# Antibody substitutions against a bacterial acyl carrier protein

The target was a bacterial acyl carrier protein, a small helical protein that carries growing acyl chains between enzymes. The site lay along its N-terminus, its first helix and the stretch that follows, a surface mixing acidic, basic and nonpolar side chains.

Target sequence: MKGTEREVIRDFIITKIAKNSEHREIADHDDIIEKGMIDSLGIMHLIGYLETTFEMKIGDDEILPENFTSVEAITSFVTQSR

The binder was an antibody Fv, whose heavy and light chains are marked HC and LC. Numbering is sequential along each chain, and residues without a chain label belong to the target.

Starting design: VH: EVKLEESGGGLVQPGGSMKLSCAASGFDFEKFEMDWVRQSPEKGLEWVAEIEEEPSNYAIHYAESVKGRFTVSRDDSKSSVYLQMNSLRAEDTGIYYCSGASRKYWGQGTLVTVSA VL: QVVLTQSPGIMSASPGEKVTITCSASSSVLAVYWFQQKPGTSPKLWIYSTDNLESGVPARFRGSGSGTSYSLTISRMEAEDAATYYCQQRSDDIVTFGGGTKLEIK

A model of the two together, with the target as the first chain:
């Protein structure tokens, strides 16, 4: 697993998705949906970032809550993609 | 306020052993990976080892230069991380920093001198 | 492992001068991180994920780059910016640092 995928995904969420909140720090296993750091609009922005940054296509059937509950979940989803 | 405090450094002869400790406070220590980074005038900053958090099964990674000689460990109940250093060499001399949360947090360092 | 080469190794700048420090990677990386260190102190995270300023870092600092070429820029040098700057990357669960750039004030 490349070490920077997790770090860049975490940093994108902190700076671009949750930028107007007091969430300066996220543990990779924190449930970011439950913590209210990301909503459905935020997930769509994140998908655009992931597709561009990791040169991948994310299908509608892959937009599932379990793929986006944490930085770790998102990273695992990205690294498993073809 | 986040605080990392290293201890256990000192003078040791080549081939010797030494154990460093780092006590952490001010953050949810158990949720984050912890690193050891060392510094010398000759090599600058050099990453040594990382130990990940429990949900990542405490995965451990070492720099090639220390693999087989150094062992990193952590005790979440004490918010502490450790570095056991064996078969020490002169090139292991330097200031050893404890660092955490992807090198966001740093201690003040502890000096290790390996000299005959 | 990825080798990071910083340039220059040492430089001086007058107050108000624009400063650029470069970090070149031996193979493509996703991001670079910058650390500031002053004598007698530990490194401080300064710029994370290439272009994000850590809390408390003055707005005159900027990070940029992609692939194998990254830079740290100071728009107008201040005396307190004199320090050594290190770039860092992580790939394949191995972390490497650049050799450092010592920035001095004239």
């Amino acid at each position: 697993m490349k070490g920077t995928e997790r770090e860049v995904i975490r940093d994108f969420i902190i700076t671009k998705i949750a930028k107007n909140s007091e969430h300066r720090e996220i543990a990779d296993h924190d449930d970011i949906i439950e913590k209210g750091m990301i909503d459905s609009l935020g997930i769509m922005h994140l998908i655009g970032y992931l597709e561009t940054t990791f040169e991948m296509k994310i299908g509608d059937d892959e937009i599932l809550p379990e793929n986006f509950t944490s930085v770790e979940a998102i990273t695992s989803f990205v690294t498993q993609s073809r | 306020e986040v605080k990392l405090e290293e201890s256990g450094g000192g003078l040791v002869q080549p081939g010797g052993s030494m154990k460093l400790s780092c006590a952490a406070s001010g953050f949810d220590f158990e949720k984050f990976e912890m690193d050891w980074v060392r510094q010398s005038p000759e090599k600058g900053l050099e990453w040594v080892a990382e130990i990940e958090e429990e949900p990542s099964n405490y995965a451990i990674h070492y720099a090639e230069s220390v693999k087989g000689r150094f062992t990193v460990s952590r005790d979440d109940s004490k918010s502490s991380v450790y570095l056991q250093m064996n078969s020490l060499r002169a090139e292991d001399t330097g200031i050893y920093y404890c660092s955490g949360a992807s090198r966001k947090y740093w201690g003040q360092g502890t000096l290790v001198t390996v000299s005959a | 492992q990825v080798v990071l080469t910083q340039s220059p190794g040492i430089m001086s700048a007058s107050p108000g001068e624009k400063v650029t420090i470069t970090c070149s990677a031996s193979s493509s990386v996703l991001a670079v991180y910058w650390f500031q260190q002053k004598p007698g102190t530990s490194p401080k995270l300064w710029i994370y994920s290439t272009d994000n300023l850590e809390s408390g870092v003055p707005a005159r600092f900027r990070g940029s780059g992609s692939g194998t070429s990254y830079s740290l820029t100071i728009s107008r040098m201040e005396a307190e910016d004199a320090a050594t700057y290190y770039c860092q990357q992580r790939s394949d669960d191995i972390v490497t640092f650049g050799g450092g750039t010592k920035l001095e004030i004239k």

All structures and binding effects here were computed, so however plausible, they remain unmeasured predictions. Each mutant was built on and compared with the baseline, the best design up to that point.

## 1. LC Asn52→Leu

Predicted binding was essentially unchanged by LC Asn52→Leu in CDR-L2. The asparagine had rested against Thr15, and leucine reached both Thr15 and Asp11, while HC Tyr105 lost its hydrogen bond to Glu25. A nonpolar side chain apparently gained little beside these polar residues, and the starting design remained the baseline.

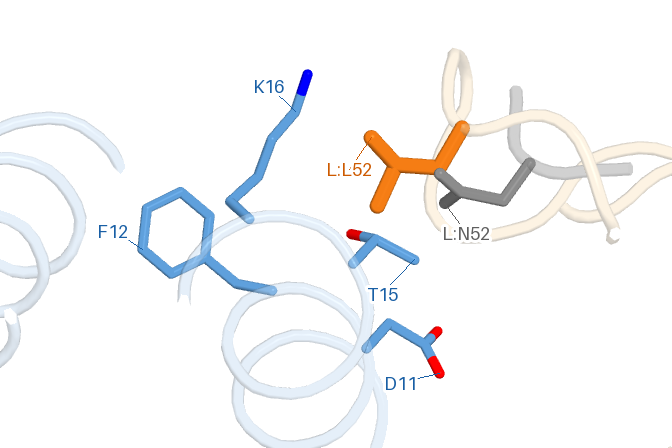
LC Asn52→Leu near Asp11 and Thr15, with the old side chain in gray, the new one in orange and target residues in blue. Each close-up shows one of several predicted models, with close polar atoms joined by dashes; only those that persist from model to model count as bonds in the text.

## 2. HC Ser102→Gly and Lys104→Tyr

Together, HC Ser102→Gly and Lys104→Tyr in CDR-H3 improved predicted binding. Glycine gave up the serine's hydrogen bonds to Glu7 and Arg10. Tyrosine traded the lysine's salt bridge with Glu25 for a hydrogen bond to Asp11 and packing against His23.

Other contacts with Glu25 disappeared too, while HC Val2 and HC Phe27 met Arg24 and the HC Gly26 backbone hydrogen-bonded to it. This shift toward His23 and Arg24 may have outweighed the lost polar contacts, although the mutant could not separate the substitutions. Both entered the baseline.

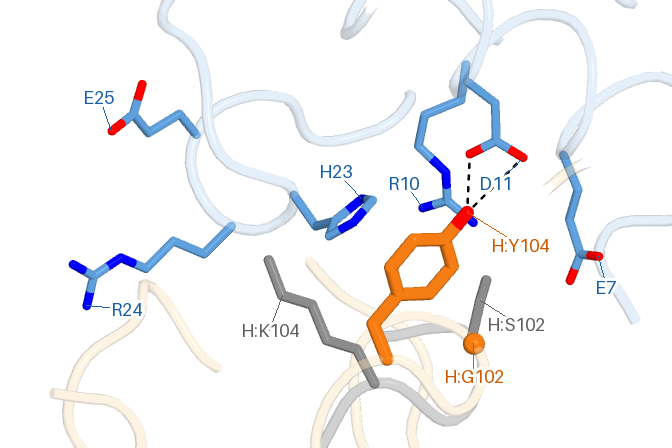
HC Ser102→Gly and Lys104→Tyr with Glu7, Arg10, Asp11, His23, Arg24 and Glu25.

## 3. HC Pro55→Ile, HC Ala101→Ile and LC Asp93→Met

Combining HC Pro55→Ile, HC Ala101→Ile and LC Asp93→Met reduced predicted binding. In CDR-H2, HC Ile55 kept the proline's contact with His29. In the third CDRs, where the old side chains had only grazed the target, HC Ile101 met Arg24 and LC Met93 met Met1.

However, HC Val2, HC Gly26 and HC Phe27 all lost Arg24. Added bulk may have displaced a better arrangement around that arginine, and none of the substitutions was kept.

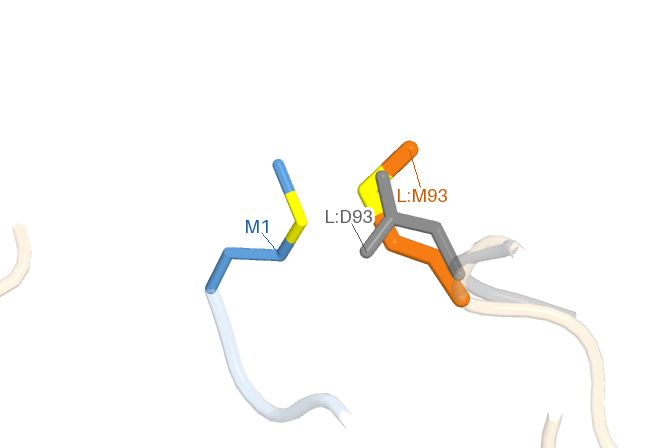
LC Asp93→Met beside Met1.

## 4. HC Pro55→Leu, HC Gly102→Ser and LC Leu30→Pro

Predicted binding fell sharply with HC Pro55→Leu, HC Gly102→Ser and LC Leu30→Pro. HC Leu55 still touched His29, and the restored serine recovered its hydrogen bonds to Glu7 and Arg10. In CDR-L1, LC Leu30 had covered Thr4, Glu5 and Phe54, whereas proline reached only Thr4. HC Val2 also left Arg24, and HC Tyr105 left His23.

Proline's short, backbone-constraining ring was a plausible cause, though it was not tested alone. The baseline stood.

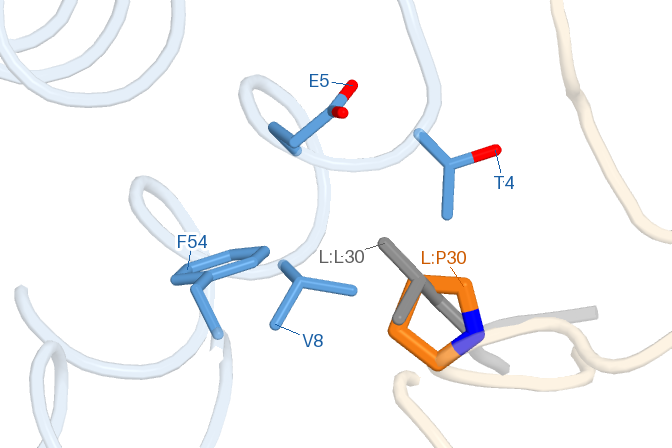
LC Leu30→Pro with Thr4, Glu5, Val8 and Phe54.

## 5. LC Glu54→Ala

LC Glu54→Ala in CDR-L2 left predicted binding about the same. The glutamate had hydrogen-bonded to His23, but alanine made no lasting contact, and HC Tyr105 also slipped off His23. The bond seemed dispensable, perhaps because water satisfies such polar groups nearly as well. The substitution was not adopted here.

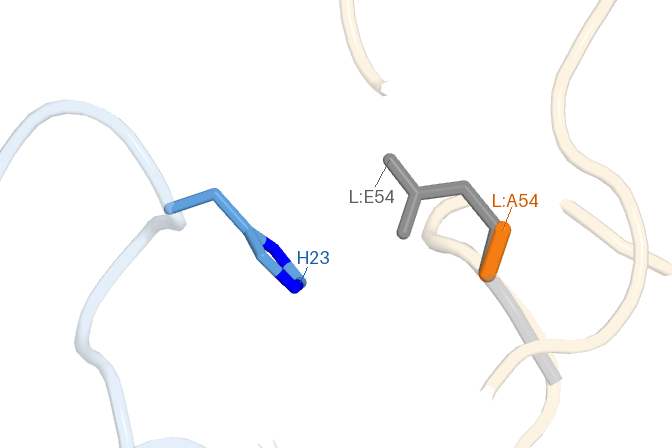
LC Glu54→Ala near His23.

## 6. HC Glu52→Asp and LC Leu30→His

The mutant with HC Glu52→Asp and LC Leu30→His showed reduced predicted binding. The shorter acid in CDR-H2 still lay against Lys2. Histidine retained Glu5 and Phe54 but lost Thr4, so its polar ring may have fitted this patch less well than leucine. Either substitution could have contributed, and both were dropped.

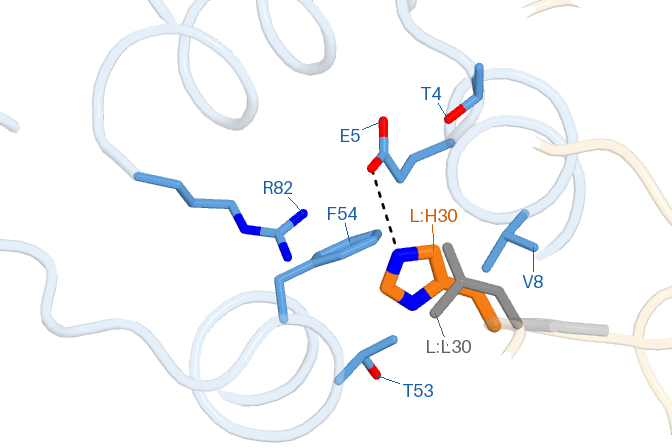
LC Leu30→His with Thr4, Glu5, Val8 and Phe54.

## 7. LC Leu30→Met and Arg90→Lys

With LC Leu30→Met and Arg90→Lys, predicted binding was effectively unchanged. Flexible methionine preserved the leucine's contacts and added Val8. In CDR-L3, lysine kept the arginine's salt bridge to Glu7 but lost the Gly3 contact and the backbone hydrogen bond to Thr4. Nearby, LC Tyr48 switched from packing against Thr15 to hydrogen-bonding with it. Small gains and losses may have cancelled, and the baseline was retained.

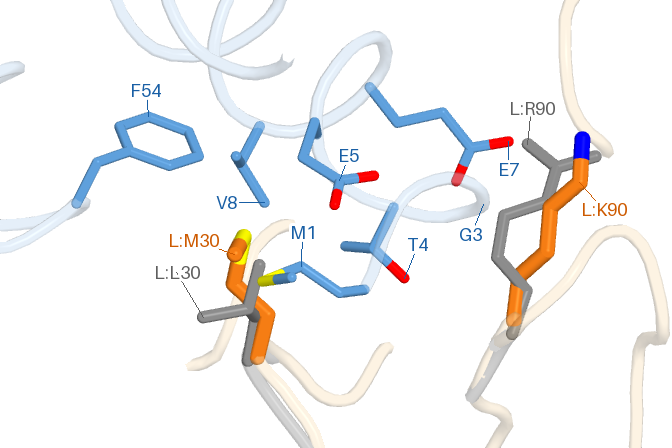
LC Leu30→Met and Arg90→Lys with Gly3, Thr4, Glu5, Glu7, Val8 and Phe54.

## 8. LC Leu30→Tyr and Asp93→Trp

LC Leu30→Tyr and Asp93→Trp made no clear difference to predicted binding. Tyrosine covered Thr4, Glu5 and Phe54 and added a hydrogen bond to Arg82. Tryptophan, replacing an aspartate that hardly reached the target, lay along Met1, Lys2 and Gly3 and hydrogen-bonded to the Met1 backbone. Elsewhere, HC Ser56 gained a hydrogen bond to His29 and HC Val2 lost Arg24. The rings found room, but their extra contacts brought no net benefit, and neither was kept.

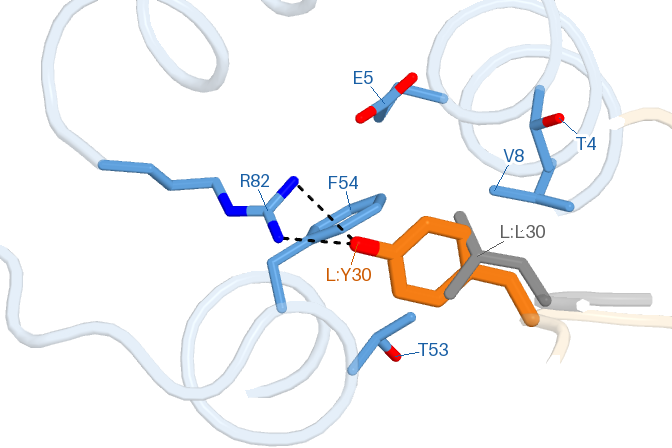
LC Leu30→Tyr with Thr4, Glu5, Phe54 and Arg82.

## 9. HC Phe32→Tyr

HC Phe32→Tyr in CDR-H1 reduced predicted binding. Phenylalanine had sat against Arg24, Ile26 and Ala27. The added hydroxyl came with a hydrogen bond to the Arg24 backbone, but the Ile26 contact vanished. HC Gly26 and HC Phe27 also lost Arg24, and HC Tyr105 lost His23. Accommodating the hydroxyl probably disturbed a snug fit, so phenylalanine stayed.

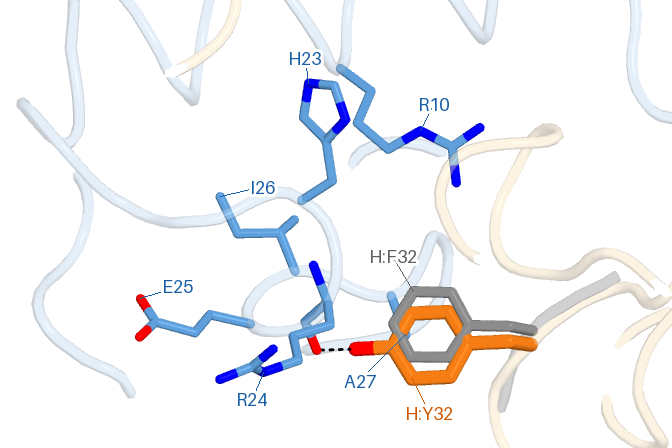
HC Phe32→Tyr with His23, Arg24, Ile26 and Ala27.

## 10. HC Tyr104→Lys

Predicted binding was reduced by the reversion HC Tyr104→Lys. Lysine only brushed Arg24, replacing neither the tyrosine's hydrogen bond to Asp11 nor its packing against His23. HC Val2, HC Gly26 and HC Phe27 again lost Arg24.

Because HC Gly102 remained in place, this mutant isolated a contribution from the tyrosine, which was retained. A neutral ring probably suited the neighborhood of His23 and Arg24 better than another positive charge.

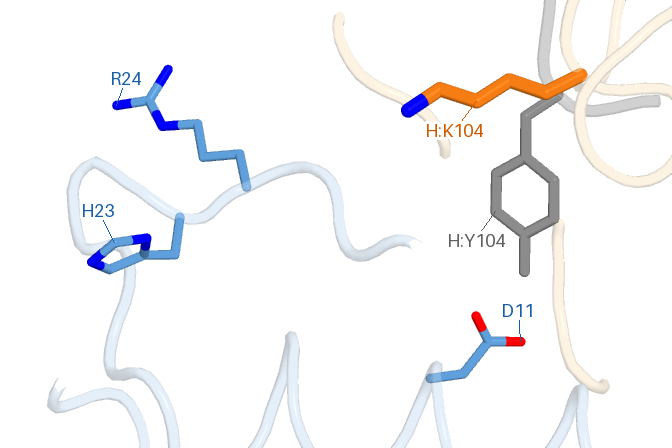
HC Tyr104→Lys with Asp11, His23 and Arg24.

## 11. LC Arg90→Asn

On its own, LC Arg90→Asn improved predicted binding. Asparagine exchanged the Glu7 salt bridge for a hydrogen bond and close packing with the same residue. It preserved contact with Gly3, hydrogen-bonded to the Lys2 backbone and extended the backbone bonding to Thr4. HC Glu50 also engaged Lys2, and HC Ser56 bonded to His29.

A compact amide, able to donate and accept hydrogen bonds, seemed to let the target's N-terminus settle closer, while HC Arg103 still supplied a countercharge for Glu7. This mutant became the baseline.

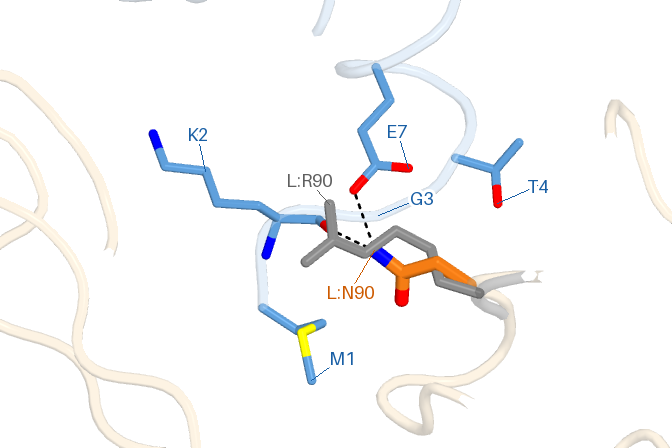
LC Arg90→Asn with Lys2, Gly3, Thr4 and Glu7.

## 12. HC Phe27→Thr, Phe32→Asn and Ser56→Gly

A large reduction in predicted binding followed HC Phe27→Thr, Phe32→Asn and Ser56→Gly. In CDR-H1, threonine lost Arg24 and asparagine lost Arg24, Ile26 and Ala27. In CDR-H2, glycine could not make the serine's hydrogen bond to His29.

Arg24 instead met HC Tyr104 and formed a salt bridge with LC Glu54, which did not compensate. Removing the aromatic surface was a likely cause, though the substitutions were not separated, and all were discarded.

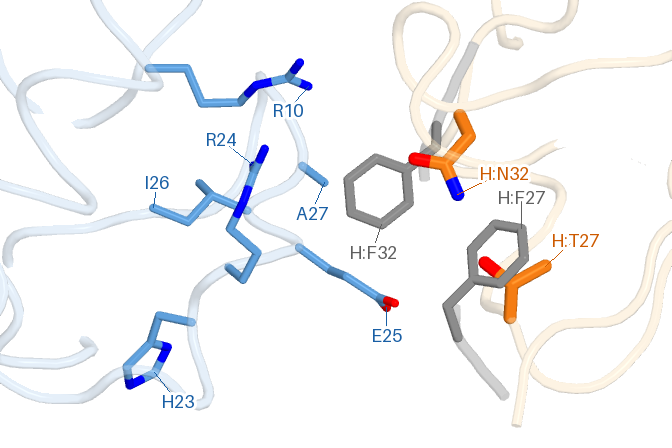
HC Phe27→Thr and Phe32→Asn with Arg24, Glu25, Ile26 and Ala27.

## 13. HC Arg103→Lys

HC Arg103→Lys in CDR-H3 lowered predicted binding, even though the salt bridge to Glu7 survived. HC Glu33 moved from Lys2 to a salt bridge with Arg6, and HC Trp47 lost Met1, while LC Tyr33 and LC Asp93 gained contacts. These mixed changes did not clearly explain the result. Arginine's broad guanidinium group may have held the local geometry better, and it was kept.

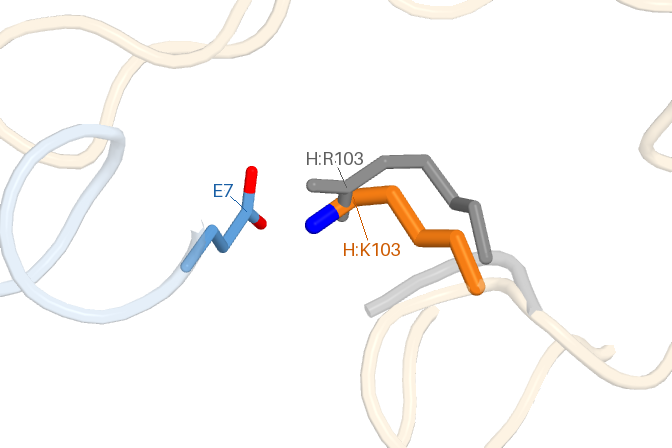
HC Arg103→Lys beside Glu7.

## 14. HC Glu33→Asp, HC Tyr104→Asn and LC Asn90→Tyr

The combination of HC Glu33→Asp, HC Tyr104→Asn and LC Asn90→Tyr greatly reduced predicted binding. The shorter acid in CDR-H1 paired with Arg6 instead of Arg10 and left Lys2. HC Asn104 kept His23 but lost Asp11. LC Tyr90 preserved the backbone bonding to Thr4 but not the hydrogen bonds to Lys2 and Glu7.

HC Trp47 and HC Glu50 also lost Met1, suggesting that the bulky ring had crowded the N-terminus. No single cause was established, and the baseline stood.

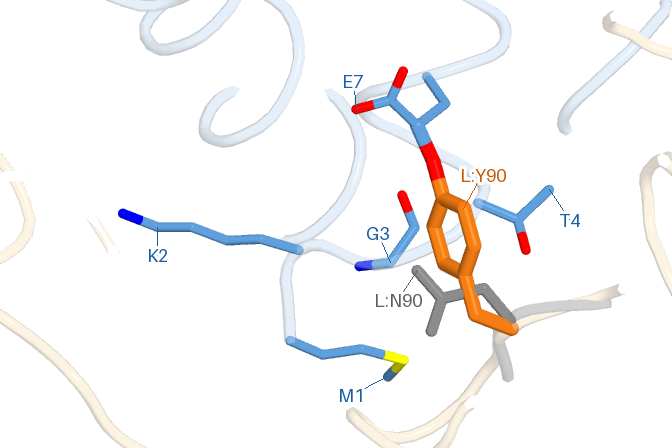
LC Asn90→Tyr with Met1, Lys2, Gly3, Thr4 and Glu7.

## 15. HC Glu54→Lys

Predicted binding hardly moved with HC Glu54→Lys in CDR-H2. Neither side chain made a persistent contact with the target, which probably explained why reversing the charge mattered so little. HC Glu33 no longer sat close to the similarly charged Glu7, without evident benefit. The glutamate remained.

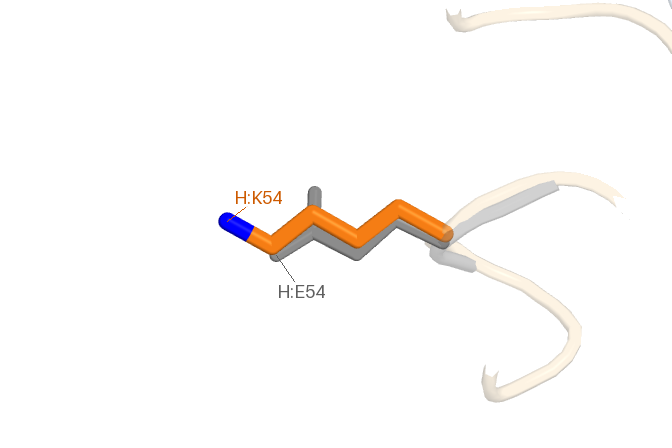
HC Glu54→Lys, with no target residue near enough to be drawn.

## 16. HC Ser56→Asp, LC Tyr48→Met and LC Glu54→Ala

HC Ser56→Asp, LC Tyr48→Met and LC Glu54→Ala jointly improved predicted binding. Aspartate kept the hydrogen bond to His29 and added a salt bridge to Lys2, despite approaching the acidic Glu72. In the framework, methionine retained the tyrosine's contacts with Asp11 and His23 but lost its hydrogen bond to Thr15. Alanine again gave up the bond to His23.

LC Tyr33 and LC Ser49 gained contacts with Glu7 and Val8 respectively, while hydrogen bonds from HC Glu53 to His29 and from HC Tyr104 to Asp11 were lost. Since LC Glu54→Ala had been neutral in an earlier background, the new salt bridge or a closer fit along the helix seemed likelier explanations. All three substitutions entered the baseline.

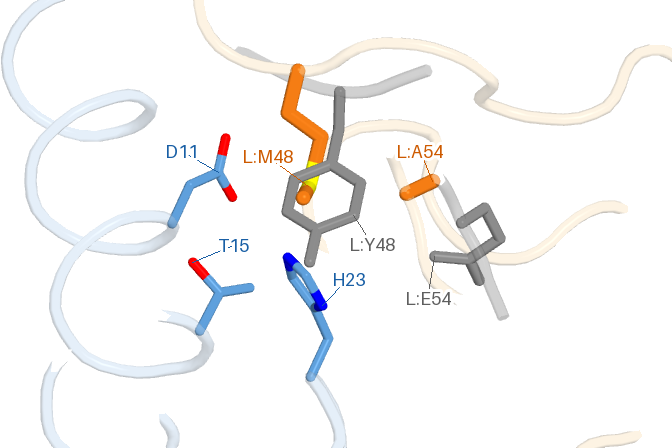
LC Tyr48→Met and Glu54→Ala with Asp11, Thr15 and His23.

## 17. LC Ala31→Asn

LC Ala31→Asn in CDR-L1 strongly reduced predicted binding. Alanine had only skimmed Thr4 and Val8, whereas asparagine pressed against Val8. LC Leu30 lost Glu5, LC Tyr33 lost Glu7, and HC Glu33 again sat near the negative charge of Glu7. The larger polar side chain probably wedged the loop away from the helix, and alanine was retained.

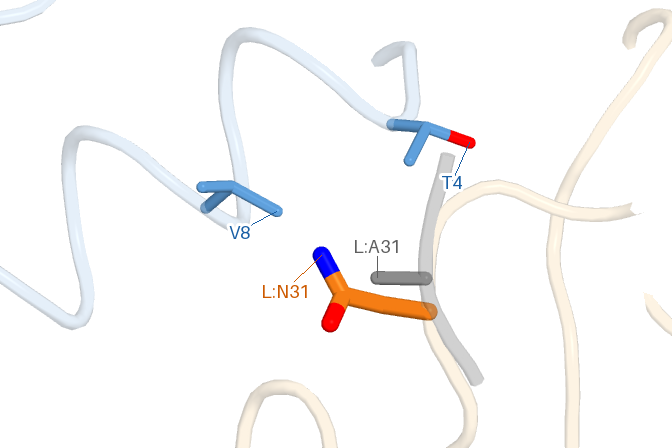
LC Ala31→Asn with Thr4 and Val8.

## The final design

Mutant 16 was the best overall, with a confidently modelled interface and predicted binding much improved over the start. It carried HC Ser56→Asp, Ser102→Gly and Lys104→Tyr, together with LC Tyr48→Met, Glu54→Ala and Arg90→Asn.

Final sequence: VH: EVKLEESGGGLVQPGGSMKLSCAASGFDFEKFEMDWVRQSPEKGLEWVAEIEEEPDNYAIHYAESVKGRFTVSRDDSKSSVYLQMNSLRAEDTGIYYCSGAGRYYWGQGTLVTVSA VL: QVVLTQSPGIMSASPGEKVTITCSASSSVLAVYWFQQKPGTSPKLWIMSTDNLASGVPARFRGSGSGTSYSLTISRMEAEDAATYYCQQNSDDIVTFGGGTKLEIK

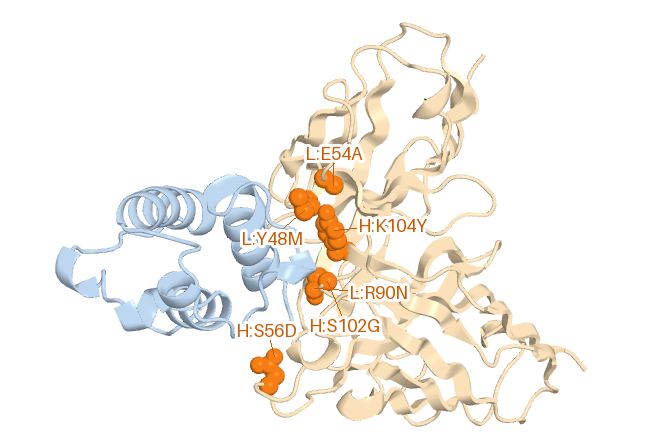
The final complex, with the target in pale blue, the binder in pale orange and side chains differing from the start as orange spheres.

## What this target wants from a binder

Around His23 to Ala27, the predictions favored aromatic side chains: phenylalanine at HC 27 and HC 32, and tyrosine at HC 104. From Met1 to Glu7, they favored a compact amide at LC 90 and arginine at HC 103. Acidic CDR-H2 residues, including HC Asp56, complemented Lys2 in the best model.

Along the first helix, the predictions favored a small side chain at LC 31. Leucine at LC 30 covered Thr4, Glu5 and Phe54, and mutants with methionine or tyrosine there, which preserved that coverage, held level.

The predictions argued against a hydroxyl on HC Phe32, lysine at HC 103 or HC 104, and asparagine at LC 31. Less certainly, because they came with other substitutions, they disfavored proline or histidine at LC 30 and tyrosine at LC 90. A new contact was generally a poor trade when it loosened the existing fit around Arg24 or the first helix.